# Side-chain swaps in a minibinder against ArsC

The target is the bacterial protein ArsC.

Target sequence: MKKVMFVCKRNSCRSQMAEGFARTLGEGKIVVTSSGLEASRVHPTAIQVMDEIGIDISNQTSDPLSNFQAEDYDAVISLCGCGVNLPEDWVIQEVFEDWQLDDPDGQPLETFHRVRDEIKVRVQALIDALS

Starting binder sequence: SRKRRMRDFIRDLFHETIDEVEALGYEDDEEKAVAIFMRVYERMRRGGAMRVSRRMVRRLRRRFRVYFRRWVHQRNQ

In silico complex, binder last:
């Protein structure tokens, strides 16, 4: 199975929601990890909006990218336009994309919903391309 | 492995492109850098490097833009 890394700045909102969708929609097809340029915590509002659609991310963790080895992965997705800040090994992958999604942290709940729905569409397309 | 060979090919392509961009002084011109990318790719392909589909070339070109922006960003630190 293909191994996928989702990265954002703090691994709190976007990458956590992407992990949740990828584990659910890609079950049996891909192995999923997420991380941040810095570790923090899973954002409570991200947990809320994912729960609203039946996906539980409350037990996911926030981890620094430095805990992982780039050579272990087949696809690397930046959700934050952070490609310029990633170590070279993470950018030089067979599959690398930089999605540049809005940061919902500190924004109204409607922004979390919009970003969540955008992530779902992109994650499904990624899974289809990797299959 | 194929995975390693593809990664090595991409690394060589990007590094050779950046070397040429730097030698020609096009650090401030992304479109020139992308044109150089295509020239380097064609040179490597003609020299027997890994063959990739037209779709894959388009993907690599788009990714090179991210890599170039990263390189420019790192130079300015």
């Amino acid at each position: 199975m293909k191994k996928v890394m989702f990265v954002c700045k703090r691994n709190s909102c976007r990458s956590q929601m992407a992990e949740g969708f990828a584990r659910t929609l890609g079950e049996g097809k891909i192995v999923v990890t997420s991380s941040g340029l810095e570790a923090s915590r899973v954002h409570p509002t991200a947990i809320q909006v994912m729960d609203e659609i039946g996906i539980d991310i409350s037990n996911q963790t926030s981890d620094p990218l430095s805990n992982f080895q780039a050579e272990d992965y087949d696809a690397v997705i930046s959700l934050c336009g952070c490609g310029v800040n990633l170590p070279e090994d993470w950018v030089i992958q067979e599959v690398f994309e930089d999605w540049q999604l809005d940061d919902p942290d500190g924004q109204p709940l409607e922004t979390f919903h919009r970003v969540r729905d955008e992530i779902k569409v992109r994650v499904q397309a990624l899974i289809d391309a990797l299959s | 492995s194929r995975k390693r060979r593809m990664r090595d090919f991409i690394r060589d392509l990007f590094h050779e492109t950046i070397d040429e961009v730097e030698a020609l002084g096009y650090e401030d011109d992304e479109e020139k850098a992308v044109a150089i990318f295509m020239r380097v790719y064609e040179r490597m392909r003609r020299g027997g490097a890994m063959r990739v589909s037209r779709r894959m070339v388009r993907r690599l070109r788009r990714r090179f833009r991210v890599y170039f922006r990263r390189w420019v960003h790192q130079r300015n630190q």

All structures and effects on binding described here are computed, and none has been tested by experiment.

## V66I

Judged against the starting design, the V66I variant's predicted hold on the target is neither firmer nor looser. In the binder's third helix, V66 rests against target F96. The larger isoleucine keeps that contact and reaches target G83, while binder R63 loses touch with target V95. The swap is not kept.

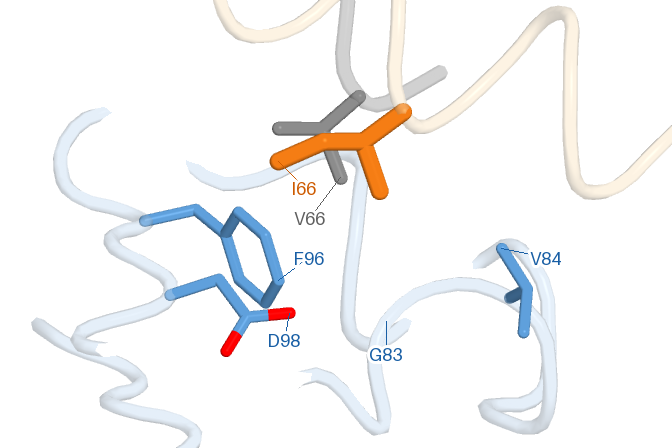
V66I, with the old side chain in gray, the new one in orange, and target G83, V84, F96 and D98 in blue. These views use one predicted model apiece and draw its polar contacts as dashes; the description keeps to bonds found in a majority of the models.

## R63M and R70N

Together, R63M and R70N make predicted binding much stronger. Both lie in helix 3. Methionine at 63 stays against target F96 but gives up arginine's contact with V95 and its hydrogen bonds to the Q93 and E94 backbone. Asparagine at 70 leaves target E88, stays against V84, and hydrogen-bonds to the backbone of G83 and V84 as well as L86. Neither swap can be credited alone, and the pair becomes the running best.

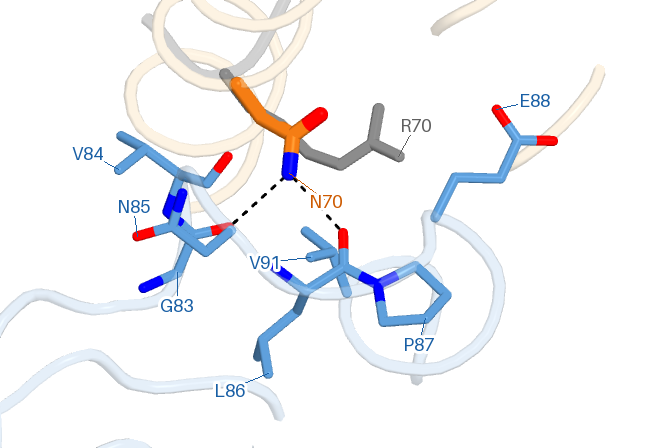
R70N beside target G83, V84, L86 and E88.

## R2K and N70D

Were the binder to take on R2K and N70D, the expected result would be a large loss of binding. R2, in helix 1, has no stable partner in the running best, whereas N70 bonds to the target backbone. Aspartate lacks asparagine's hydrogen-bond donor and brings negative charge toward an acidic surface. That explanation is tentative, because the variant cannot be placed reliably on the target.

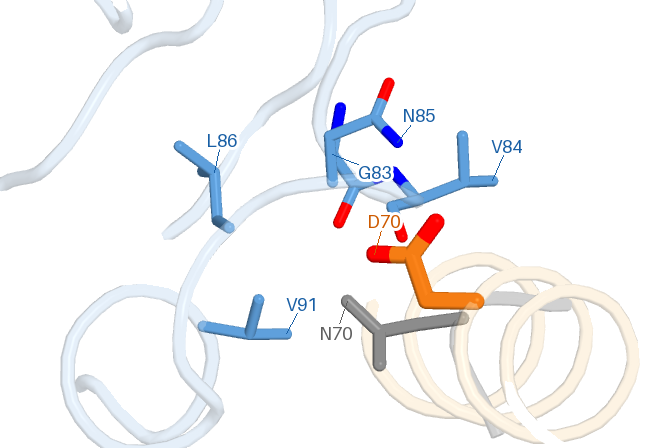
N70D, laid onto the earlier design's pose, near target G83, V84 and L86.

## R11N and N70W

Introducing R11N and N70W lowers the binder's predicted affinity. In helix 1, position 11 still touches target I92 but loses its salt bridge to D89. Tryptophan at 70 spreads over target V84, E88 and V91, retaining a backbone bond only to L86. Binder M56, V66 and Y67 also lose some packing, which suggests that the bulky ring may disturb the fit.

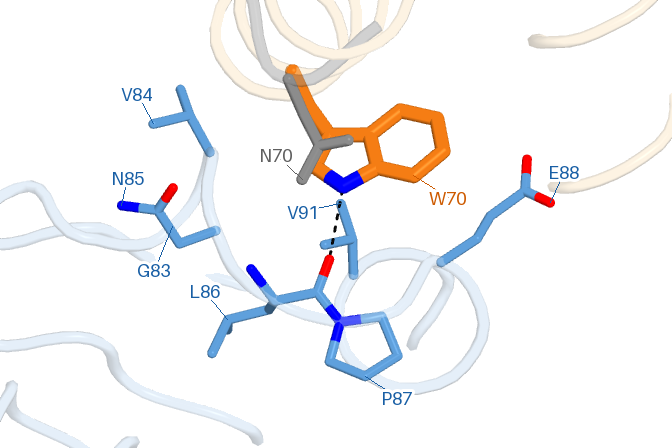
N70W beside target V84, L86, E88 and V91.

## M63Q

The modelled effect of M63Q on binding is favorable. Glutamine lies against target F96 as methionine does, and adds hydrogen bonds to the backbone of target V91 and Q93. A side chain of similar length with an amide tip seems to serve both the aromatic ring and the nearby backbone. This variant becomes the running best.

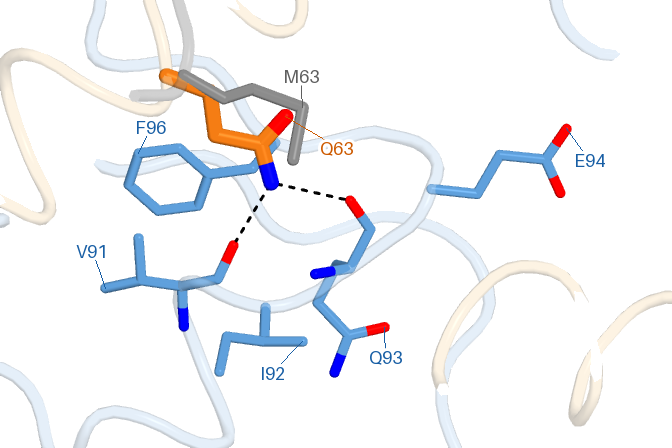
M63Q beside target V91, Q93 and F96.

## F14Q

For the binder in complex with the target, F14Q is predicted to be a strongly affinity-reducing change. Either side chain at this helix 1 position only grazes target I92, and binder Q63 even gains packing against target V91. The contacts do not explain the loss. Phenylalanine may instead support the binder's own fold.

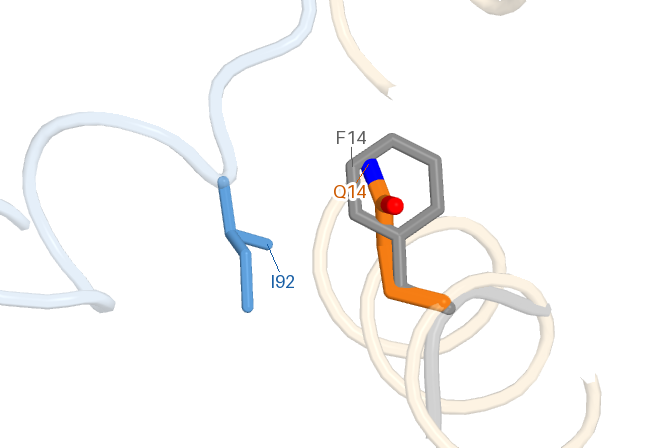
F14Q near target I92.

## Y67F and N70R

Judged against the running best, the variant with Y67F and N70R has a firmer predicted hold. Removing the hydroxyl at 67, in helix 3, ends a hydrogen bond to target E88, but the ring remains seated on E88, V91 and I92. The restored arginine at 70 trades backbone bonds to target G83 and V84 for packing against E88, and binder R11 gains a salt bridge to that glutamate.

Target E88 may be better served by positive neighbors than by the hydroxyl, although the swaps are not tried separately. Both are carried forward in the new running best.

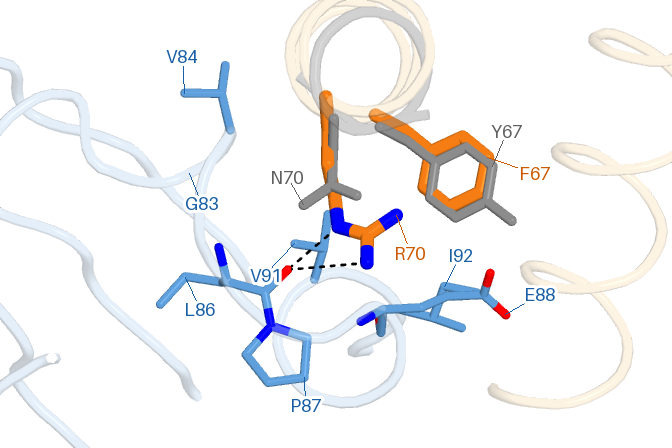
Y67F and N70R beside target V84, L86, E88, V91 and I92.

## R11M and R70M

R11M with R70M makes computed binding weaker. The methionines preserve the packing against target I92, V84 and E88. They cannot replace the salt bridges from binder R11 to target E88 and D89, or the bond from binder R70 to the target's L86 backbone. Binder H73 also loses its contact with target V84. Nonpolar contact alone appears insufficient here.

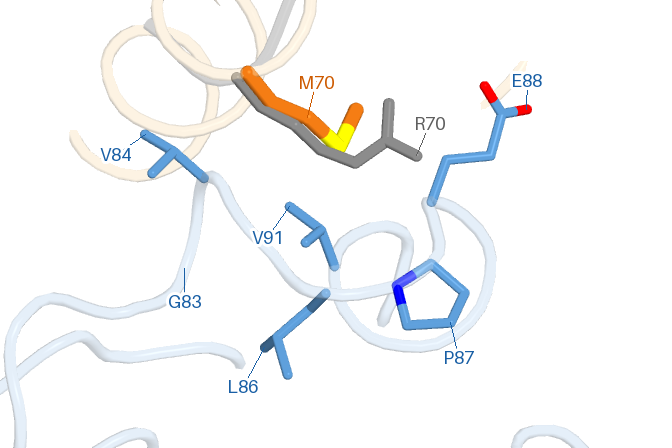
R70M beside target V84, L86 and E88.

## Q74E

Were the binder to take on Q74E, essentially no change in binding would be expected. Late in helix 3, Q74 hydrogen-bonds to the backbone of target V84, whereas glutamate finds no lasting partner. Binder R70 gains contact with target P87, so the lost bond may be either minor or offset. Q74 stays.

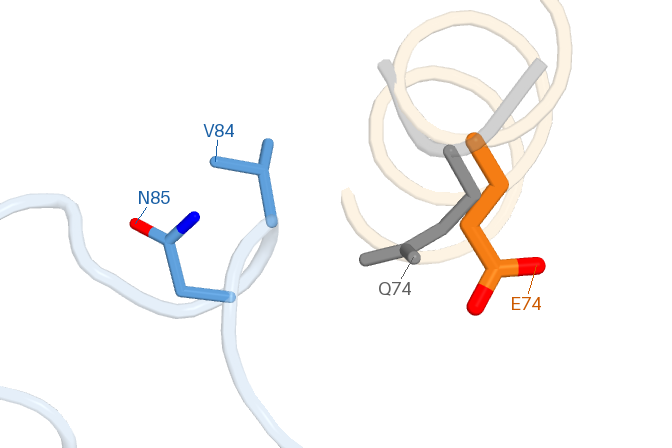
Q74E near target V84 and N85.

## R70E

Introducing R70E sharply lowers predicted affinity. Glutamate still touches target V84 but loses the packing with E88 and the bond to the L86 backbone, and binder H73 parts from target V84. A carboxylate cannot donate a hydrogen bond to a backbone carbonyl, and target E88 probably repels it. This lone swap supports the earlier suspicion about N70D.

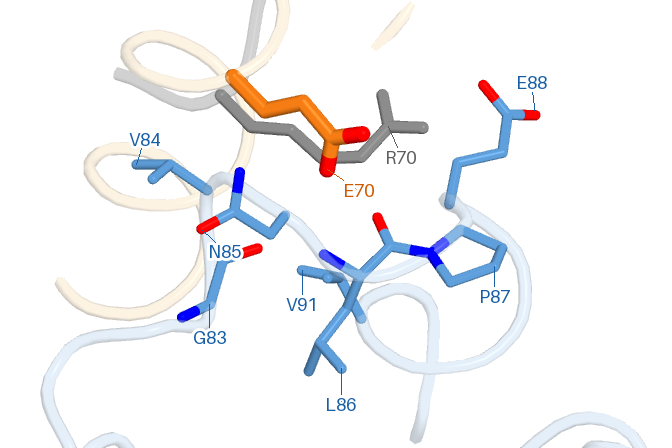
R70E beside target V84, L86 and E88.

## M56I and Q63R

The computed effect of M56I and Q63R on binding is strongly detrimental. In helix 3, isoleucine at 56 loses methionine's contact with target E94, and binder R2 loses its salt bridge to the same residue. Arginine at 63 resumes its starting contacts with target Q93 through F96, giving up the bond to the V91 backbone. Glutamine may fit this site better, but M56I could share the blame.

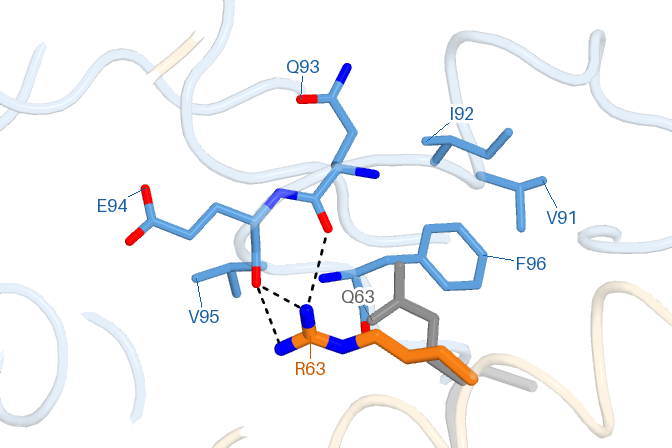
Q63R beside target V91, Q93, E94, V95 and F96.

## R2V and R11Q

In the modelled complex, R2V with R11Q is an affinity-reducing change. Valine at 2 forfeits the salt bridge to target E94. Glutamine at 11 keeps contact with target I92 but loses the bridges to E88 and D89. Elsewhere, binder M56 leaves target E94, and binder R7 gains a bond to the target's E71 backbone. Poorer charge pairing is a plausible cause.

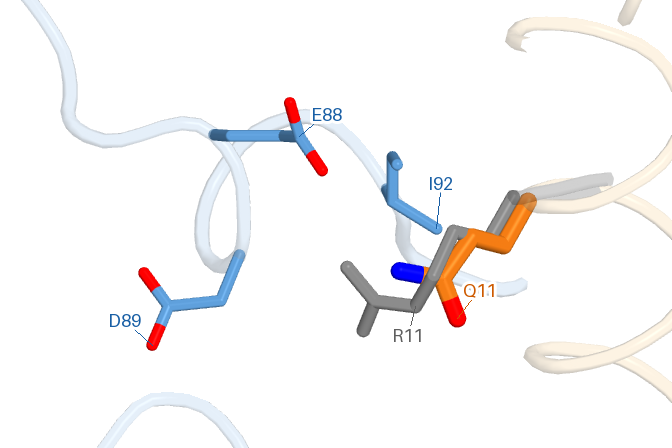
R11Q beside target E88, D89 and I92.

## R11M and F14I

Against the running best, the variant with R11M and F14I has a far looser predicted hold. Methionine at 11 again touches target I92 without the salt bridges, while isoleucine at 14, like phenylalanine, hardly meets the target. Binder R59 gains contact with target V95. The size of the loss may reflect a structural cost at 14 on top of the missing charge.

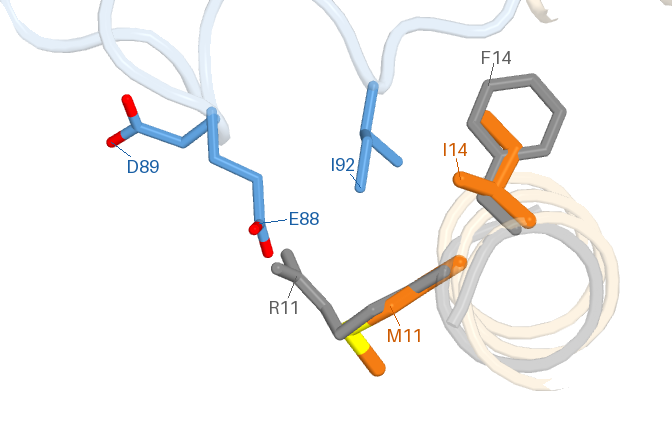
R11M and F14I near target E88, D89 and I92.

## R7M and F14S

R7M and F14S together make predicted binding weaker. In helix 1, methionine at 7 settles against target I92 and Q93, which arginine only brushes. Serine at 14 makes no stable contact. Binder R59 gains packing with target V95, while binder R2 loses its bridge to target E94. The added packing may partly offset the removal of F14, but the effects cannot be separated.

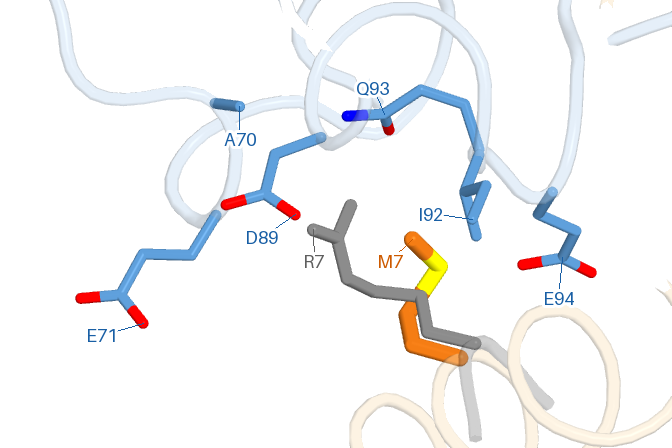
R7M beside target E71, I92 and Q93.

## K3N and R11A

Were the binder to take on K3N and R11A, a loss of binding would be expected. Early in helix 1, K3 forms a salt bridge with target D74 and bonds to the E71 backbone, whereas asparagine offers only a hydrogen bond to D74. Alanine at 11 still touches target I92 but cannot pair with E88 or D89. Binder R2 also loses its bridge to target E94, again pointing to the value of charge pairing.

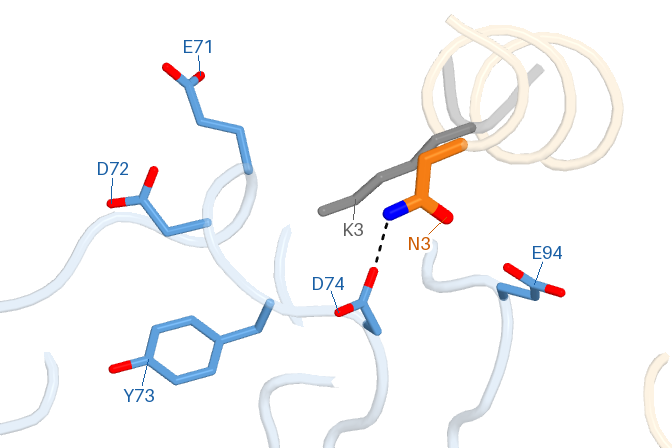
K3N beside target E71 and D74.

## R59K and V66I

Introducing R59K and V66I keeps predicted affinity about the same. In helix 3, R59 only skims target E94 and V95, so little seems to be lost when lysine finds no partner. Isoleucine at 66 meets target G83 and F96, as valine already does in the running best. Neither swap is kept.

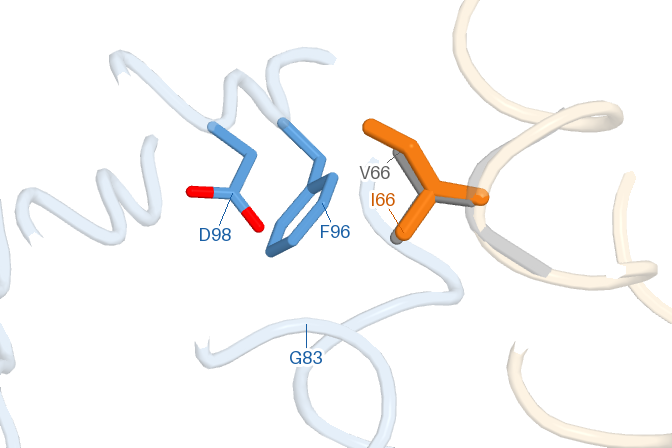
V66I beside target G83, F96 and D98.

## R69Q and R70Q

The modelled effect of R69Q and R70Q on binding is detrimental. Position 69, in helix 3, is peripheral before and after. Glutamine at 70 bonds to the backbone of target G83 and L86 but leaves E88, and binder H73 loses contact with target V84. The added hydrogen bond apparently fails to repay the lost packing and positive charge.

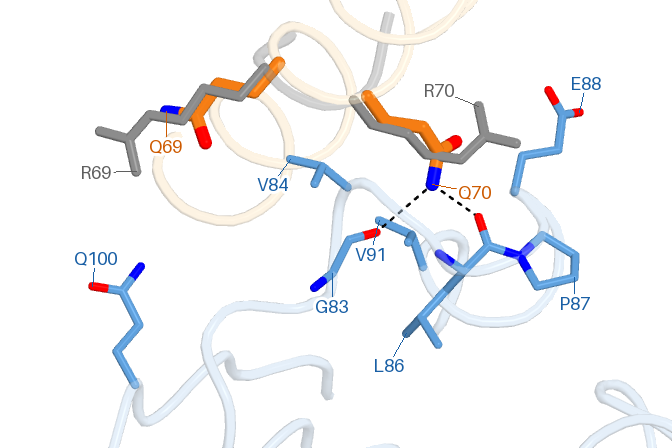
R69Q and R70Q near target G83, V84, L86, E88 and Q100.

## F14I and R70M

For the bound complex, F14I with R70M is predicted to be a strongly affinity-reducing change. Methionine at 70 stays on target V84, exchanges E88 for V91 and loses the bond to the L86 backbone. Position 14 remains at the fringe of target I92, so any cost there is again not evident from the contacts.

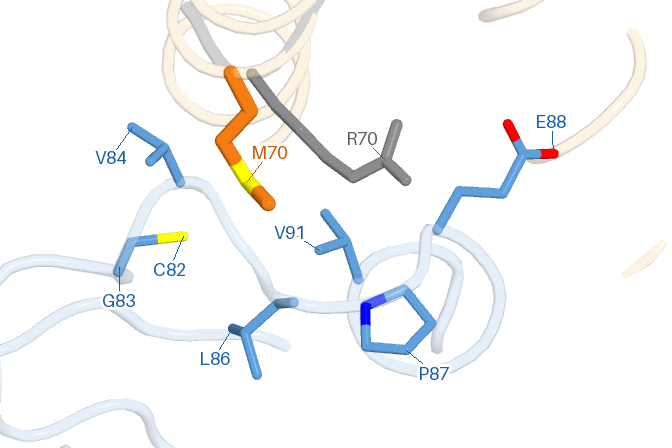
R70M beside target V84, L86, E88 and V91.

## The resulting design: R63Q and Y67F

The overall best is the variant produced by Y67F and N70R, whose predicted binding is far stronger than that of the start. Because position 70 returns to arginine, its only net swaps are R63Q and Y67F. Its interface is modelled with confidence.

Final binder sequence: SRKRRMRDFIRDLFHETIDEVEALGYEDDEEKAVAIFMRVYERMRRGGAMRVSRRMVRRLRRQFRVFFRRWVHQRNQ

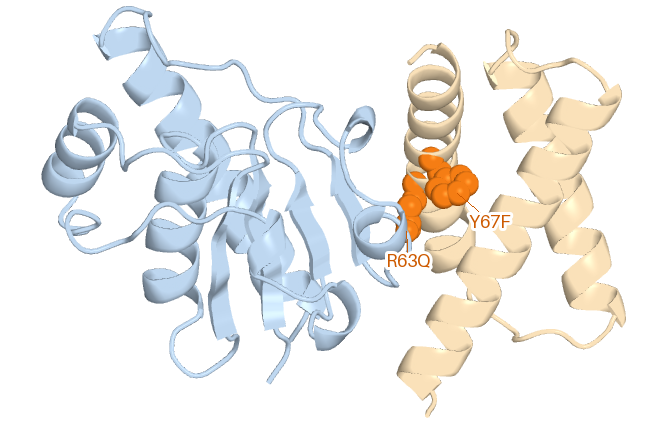
The final complex, with the target in pale blue, the binder in pale orange, and the changed side chains Q63 and F67 as orange spheres.

## What ArsC wants from a binder

The predictions favor a binder that covers target V84, V91, I92 and F96, donates hydrogen bonds to the nearby backbone, and meets the surrounding acids with positive charge.

On binder helix 3, they favor glutamine at 63 for combined packing and backbone bonding, valine or isoleucine at 66, and phenylalanine at 67 paired with arginine at 70. Asparagine also serves at 70 alongside Y67. On helix 1, they favor basic residues at 2, 3 and 11, facing target E94, D74 and the E88/D89 pair respectively, although that evidence comes only from paired swaps. Binder M6, I10, H15 and H73 also contact the target but are never varied, while positions 59 and 74 tolerate the swaps tried.

The predictions argue against an acid at binder position 70, against removing the charge of R11, and against combining M56I with Q63R. They also disfavor every variant that replaces binder F14, so a residue that scarcely meets the target is not necessarily free to change.